The target was the SPOR domain-containing protein from Helicobacter bizzozeronii, possibly a single domain of it.

Target sequence: VPTPIPQNPAPKALSAPSIPKGFYLQVGVFSKTPNPHFLEQIKQYPHQVQEINGQKRYLIGPYANREQADAQIAPITEHIGKPVHVEIK

Starting nanobody (VHH), numbered sequentially along the chain: DVQLVESGGGSVQAGGSLRLSCAASGRTGDLFIMAWFRQAPGKEREFVVAIVRSSGVTSYADSVKGRFTISVDNAKDTVYLQMNSLKPEDTAVYYCAASERYYDDWRDYGYWGLGTQVTVSS

Computed backbone of the complex, before any changes:
Amino acid sequence: VPTPIPQNPAPKALSAPSIPKGFYLQVGVFSKTPNPHFLEQIKQYPHQVQEINGQKRYLIGPYANREQADAQIAPITEHIGKPVHVEIK
Amino acid sequence: DVQLVESGGGSVQAGGSLRLSCAASGRTGDLFIMAWFRQAPGKEREFVVAIVRSSGVTSYADSVKGRFTISVDNAKDTVYLQMNSLKPEDTAVYYCAASERYYDDWRDYGYWGLGTQVTVSS
């Protein structure tokens, strides 16, 4: 009697949608519900949310290059805090 | 180099009040948020309250809401914590902390004072 061969392997969803490549300015990291005031302020910027180990990292961008990101550091610093550079490759 | 120095800790009876201060000195221009954390013996360090220096926006832990009030004097680079209706569970070392950006985890805060003891007797 032939032994059945598994024909439906588990899916490998390694290509799930990801954060677009580019230069980013990280402005907040939250392990719990983000601060409501922060959430209102971040809406004023194009941004992505990166989830790593249960933390939500808020990244303003993308910017095409480091110089374009740097030009935004001063106004972002006054509004929502001093960002940290992050490059998504 | 940034230095944070707490003062105003001490002992009070339950129901009493204390006012803590935290004076920041050095390169304070990038300090966006100033906060208070506390740690009781054998417990994890926990968030108490924060204030965004430029806007005055505040966040309070649920356990202290309505009893504690944070304020800032930006001319003196000093934050204050008015603690009213104190309970024995408020007994802890209170730490001033500051950050250049939003964090909700104490491990991510980059600037810390040495702490001041608050003891509330029943």

All structures and outcomes described here were computed predictions of the interface, and none was measured in the laboratory.

The first mutant, Val57Thr in the binder's CDR2, was predicted to bind much worse than the starting design, which served as the initial reference. Val57 had packed against His37 in a helix of the target, whereas the mutant could not be placed on the target with confidence. Threonine keeps the shape of valine but exchanges a methyl group for a hydroxyl, and this small difference at one contact did not readily explain so large an effect.

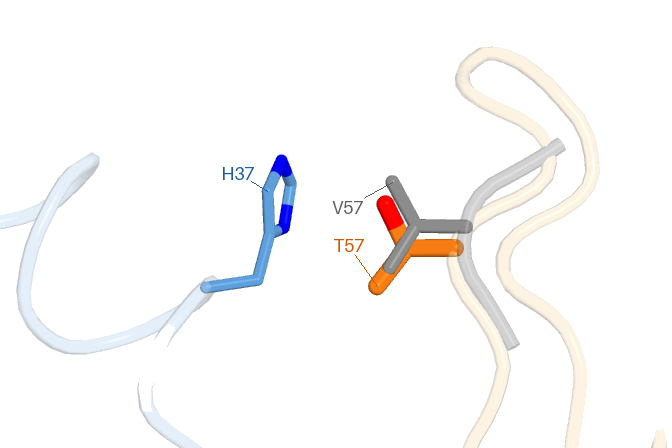
Val57Thr beside target His37, with the old side chain in gray, the new one in orange and target residues in blue. Dashes in these pictures mark polar contacts in a single prediction; the text follows the consensus of the predictions, so the two can differ.

Arg101Gln, in CDR3, was also predicted to bind far worse and yielded no reliable complex. The arginine had formed a hydrogen bond to the backbone of target Lys82 and rested against target Val84. Glutamine can donate hydrogen bonds too, but it is shorter and uncharged, so it may have been unable to serve both partners.

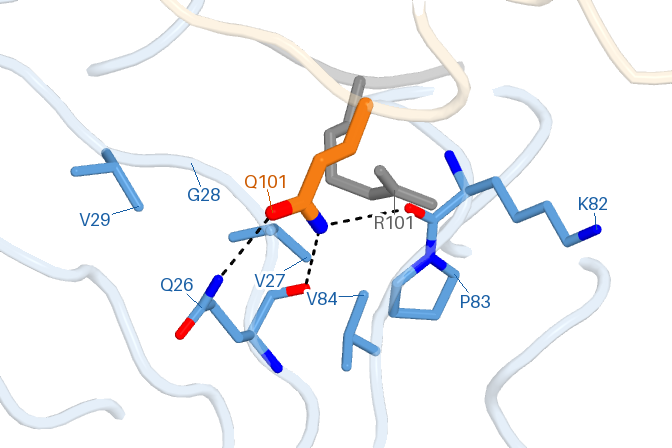
Arg101Gln with the target's Gln26 to Val29 and Lys82 to Val84.

With Ile33Leu in CDR1, the nanobody was predicted to bind better. Neither side chain made a lasting contact with the target, but the binder's Asp105 gained a hydrogen bond to target Ser31. The benefit was therefore probably indirect, perhaps because the differently branched leucine altered the packing that supports the binding loops. This mutant became the reference.

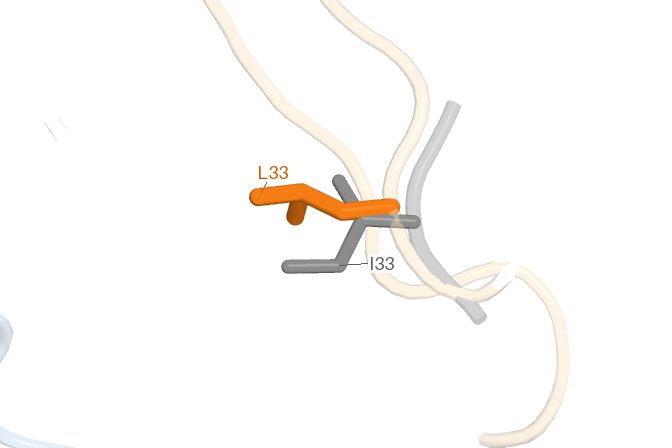
Ile33Leu, with no target residue near enough to be drawn.

The neighbouring substitution Phe32Tyr was predicted to bind much worse than that reference. The phenylalanine ring had lain against target Ile80 and Gly81, where a helix gives way to a loop, and the mutant had no dependable binding position. Tyrosine retains the ring and adds only a hydroxyl, so the earlier contacts offered no clear explanation. Phe32 was retained.

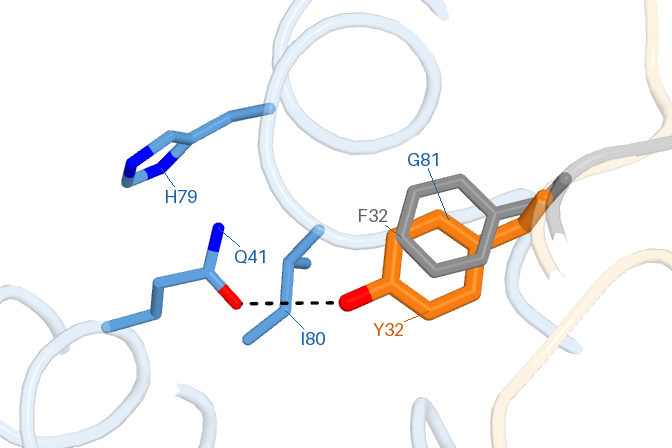
Phe32Tyr near target Gln41, His79, Ile80 and Gly81.

Val57Ile+Arg101Gly+Tyr102Phe was predicted to bind far worse, and its placement was uncertain. In the reference, Val57 touched target His37, while Arg101 engaged target Lys82 and Val84. Tyr102 paired its backbone with that of target Val29, packed against Phe30, Asn35, Phe38 and Ile80, and formed a hydrogen bond to His37. The mutant enlarged the valine and removed both the arginine side chain and the tyrosine hydroxyl. Losing the arginine was a plausible cause, given the glutamine result, but the effects could not be separated.

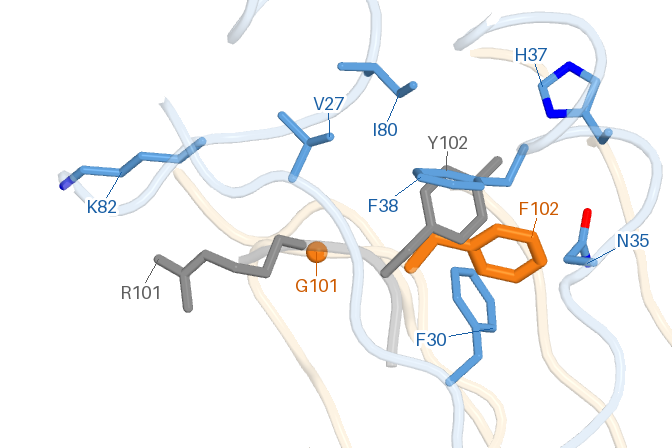
Tyr102Phe and Arg101Gly laid onto the earlier design's pose, among target Val27, Phe30, Asn35, His37, Phe38, Ile80 and Lys82.

Val57Tyr gave a nanobody that was predicted to bind better. The tyrosine kept the contact with target His37 and extended it to target Asn35, while the binder's Tyr102 gained backbone hydrogen bonding with target Val27. A broad aromatic ring can lie against both a histidine ring and an amide, and it probably covered this patch more fully than valine had. The reference now carried Ile33Leu+Val57Tyr.

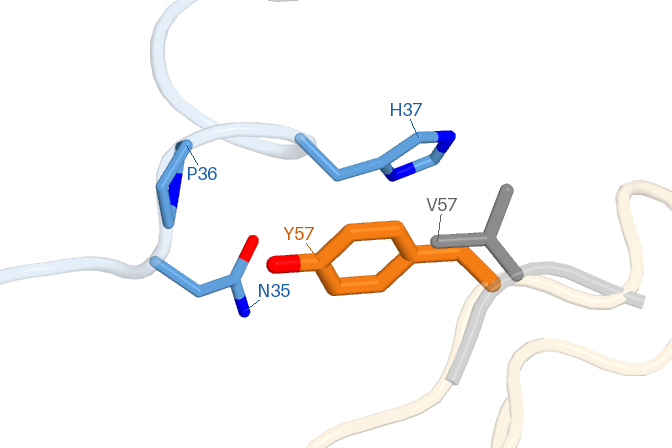
Val57Tyr against target Asn35, Pro36 and His37.

At the same position, Tyr57Met was predicted to bind worse. Methionine still touched target His37 but no longer packed against Asn35. The binder's Tyr102 also shifted, losing its hydrogen bonds to target His37 and the Val27 backbone and forming one to Gln41. A long, flexible hydrophobic chain appeared to be an incomplete replacement for the flat ring.

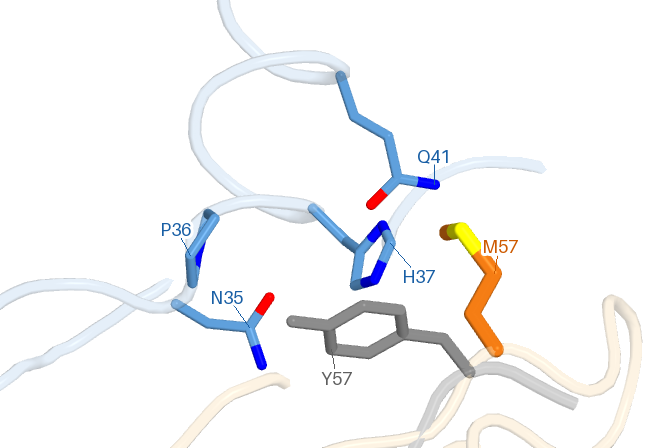
Tyr57Met with target Asn35, Pro36, His37 and Gln41.

Asp104Ser, in CDR3, was predicted to bind much worse, with no well-defined complex. The aspartate had paired its backbone with target Val29, packed on Phe30 and Ser31, and formed hydrogen bonds to the backbone of Ser31 and Lys32. A carboxylate is well suited to accepting hydrogen bonds from successive backbone amides in a loop. The shorter, neutral serine probably could not reproduce that arrangement.

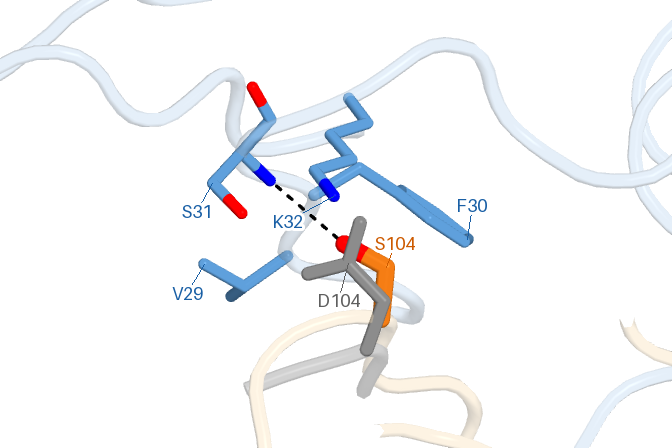
Asp104Ser beside target Val29, Phe30, Ser31 and Lys32.

The Tyr57Ser mutant was predicted to bind worse than the reference. Serine remained against target His37 but lost Asn35, which the binder's Tyr102 now touched instead. Tyr102 gave up its hydrogen bonds to target His37 and the Val27 backbone, and the binder's Asp30 stopped packing on target Lys82. As with methionine, the result suggested that the ring's wider coverage mattered, since a hydroxyl alone did not replace it. Tyr57 stayed in the reference.

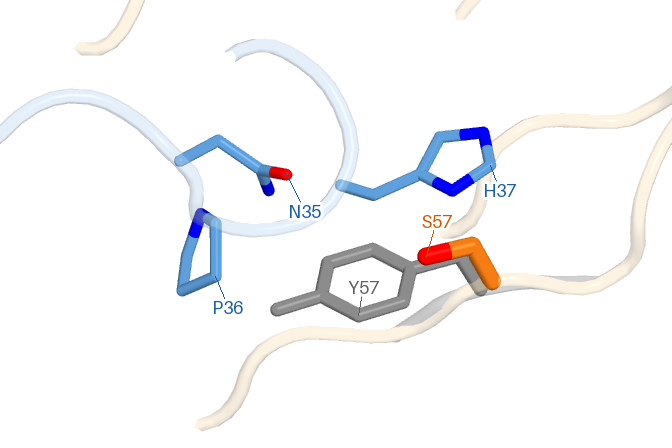
Tyr57Ser next to target Asn35, Pro36 and His37.

The combination Glu100Arg+Arg101Glu+Tyr102Phe was predicted to bind far worse and could not be positioned reliably. Glu100 had packed against target Lys82 and paired with its backbone. Exchanging the charges put a positive side chain beside that lysine and a carboxylate where Arg101 had bonded to its backbone and touched target Val84. Both changes were plausibly unfavorable, but Tyr102 also lost the hydroxyl available to target His37, so no single substitution could be blamed.

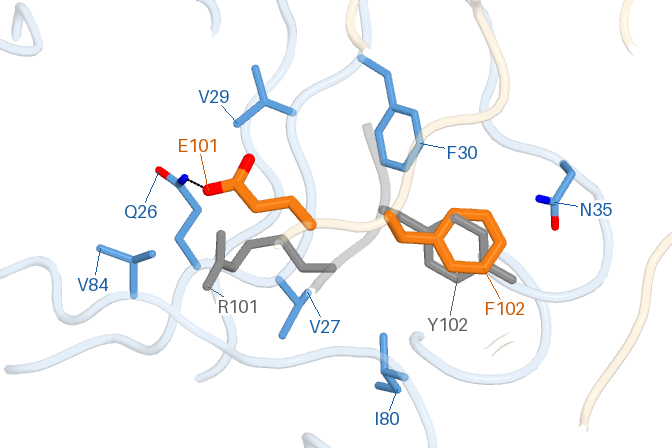
Tyr102Phe and Arg101Glu with target Gln26, Val27, Val29, Phe30, Asn35, Ile80 and Val84.

Asp30Glu, in CDR1, left predicted binding essentially unchanged. Like aspartate, glutamate packed against target Lys82 and formed a salt bridge with it, and the flexible lysine presumably accommodated the extra methylene group. The backbone bonding between the binder's Tyr102 and target Val27 disappeared without evident cost. The reference kept Asp30.

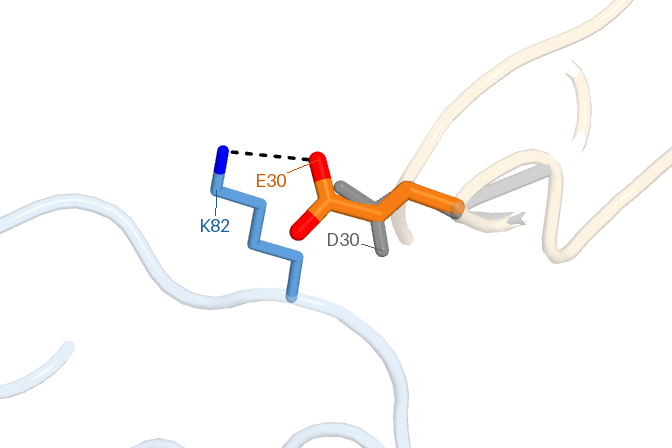
Asp30Glu and target Lys82.

Asp105Thr, in CDR3, was predicted to bind much worse. Both the old and the new residue only grazed target Ser31 and Gln55. The bonding between the binder's Tyr102 and target Val27 was lost, but Asp30Glu had shed it without harm, so the contacts did not account for the decline. The aspartate may have contributed through its charge or by maintaining the shape of CDR3.

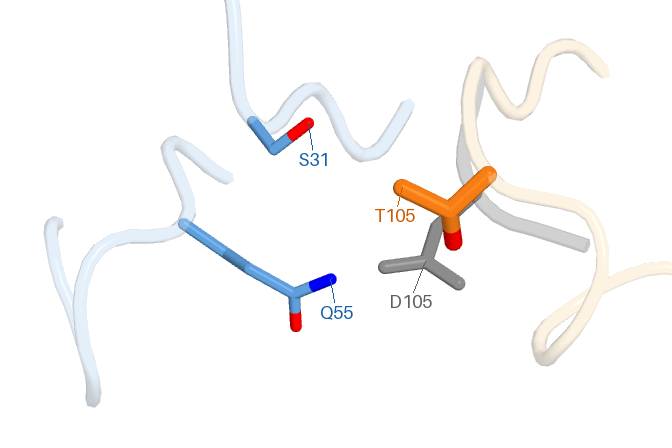
Asp105Thr near target Ser31 and Gln55.

With Tyr102Arg, the binder was predicted to bind far worse and had no credible placement on the target. The tyrosine had paired its backbone with target Val27 and Val29, packed among Phe30, Phe38 and Ile80, and formed a hydrogen bond to His37. Arginine brought a flexible, charged chain into these largely hydrophobic surroundings, where it was probably a poor substitute for an aromatic ring.

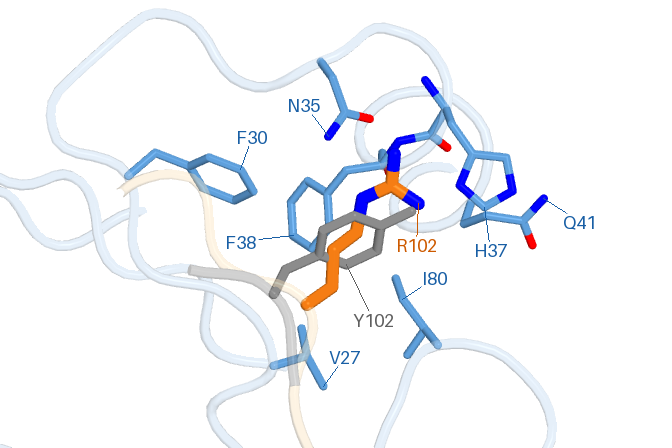
Tyr102Arg laid onto the earlier design's pose, with target Val27, Phe30, Asn35, His37, Phe38, Gln41 and Ile80.

Tyr102Val was likewise predicted to bind much worse, again without a trustworthy complex. Valine is hydrophobic and favors an extended backbone, which in principle suited pairing with the target strand. It was probably too short, however, to fill the space among target Phe30, Phe38 and Ile80, and it had no polar tip. Hydrophobicity alone seemed insufficient here.

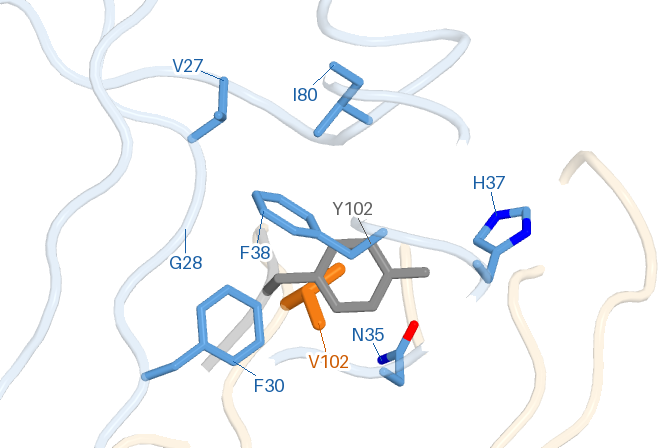
Tyr102Val among target Val27, Gly28, Phe30, Asn35, His37, Phe38 and Ile80.

Gly29Ser+Phe32Tyr+Ser99Ala was predicted to bind better and became the reference. The binder's residues 29 in CDR1 and 99 in CDR3 made no persistent target contact before or after, and Tyr32 lay on target Ile80 and Gly81 as phenylalanine had. Elsewhere, Arg101 gained packing on target Val27, while Tyr102 exchanged its hydrogen bond to His37 for one to Asn35 and lost contact with Phe38.

Phe32Tyr alone had been strongly unfavorable in a design that still carried Val57, so its effect apparently depended on the rest of the sequence. Replacing a flexible glycine and removing a serine hydroxyl may have adjusted the loops, but none of the three substitutions could be credited individually.

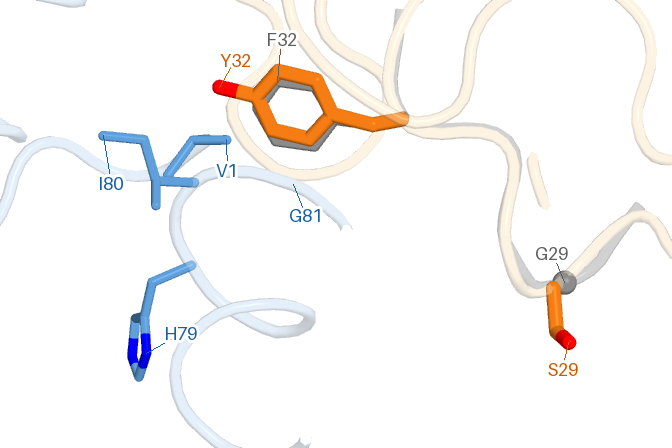
Phe32Tyr and Gly29Ser with target Val1, His79, Ile80 and Gly81.

Against this reference, Tyr102Lys was predicted to bind far worse, and no convincing complex was obtained. The tyrosine had maintained backbone pairing with target Val29, packing on Phe30 and a hydrogen bond to Asn35. Lysine offered length and a polar end but no ring. Together with the arginine and valine results, this suggested that the site needed a broad, uncharged side chain.

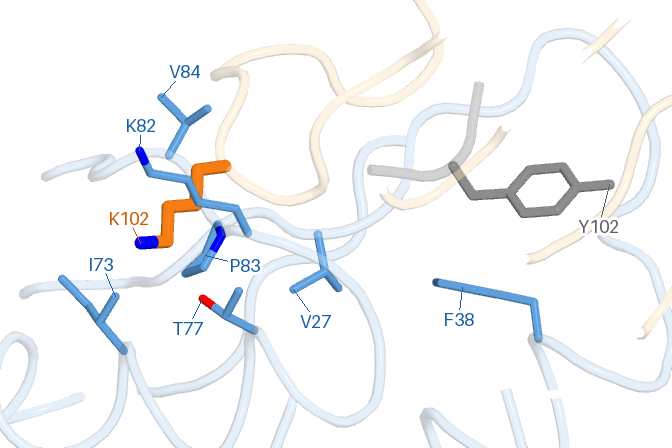
Tyr102Lys laid onto the earlier design's pose, with target Val27, Phe38, Ile73, Thr77, Lys82, Pro83 and Val84.

The best design overall carried Gly29Ser+Phe32Tyr+Ile33Leu+Val57Tyr+Ser99Ala. It was predicted to bind far better than the starting nanobody, with a confidently modelled interface that also included hydrogen bonds from the binder's Ser55 to target His37 and from its Asp108 to target Gln55.

Final sequence: DVQLVESGGGSVQAGGSLRLSCAASGRTSDLYLMAWFRQAPGKEREFVVAIVRSSGYTSYADSVKGRFTISVDNAKDTVYLQMNSLKPEDTAVYYCAAAERYYDDWRDYGYWGLGTQVTVSS

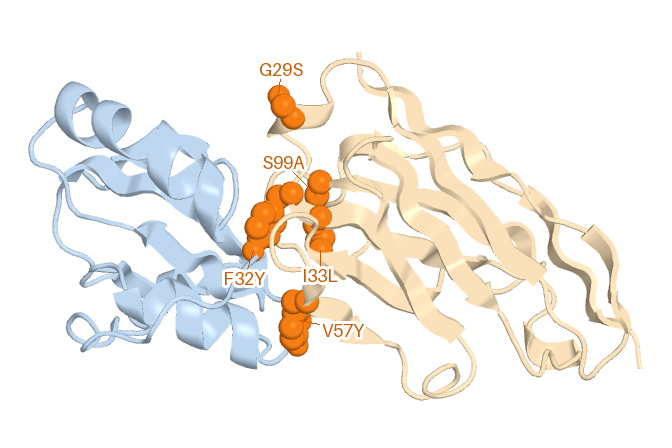
The whole final complex, with the target in pale blue, the binder in pale orange and the side chains that differ from the start as orange spheres.

Overall, the predictions favored a binder whose CDR3 ran along the target strand around Val29 and also paired with the backbone at Lys82. They favored tyrosine at binder position 102 against target Phe30, arginine at 101 reaching target Lys82 and Val84, and aspartate at 104 meeting the backbone of target Ser31 and Lys32. The binder's Glu100 and Tyr103 also contacted the target, at Lys82 and Val29 respectively, although neither was varied alone.

Around this core, the preferred designs had tyrosine at binder position 57 covering target Asn35 and His37, and either acidic residue at 30 to pair with target Lys82. An aromatic ring at 32 lay over target Ile80 and Gly81, with tyrosine favored only in the company of Ser29, Tyr57 and Ala99. Leucine at 33 and aspartate at 105 were preferred despite little or no direct contact. The predictions argued against charged or small side chains at binder position 102, shorter neutral ones at 101 and 104, threonine at 105, and the non-aromatic residues tried at 57.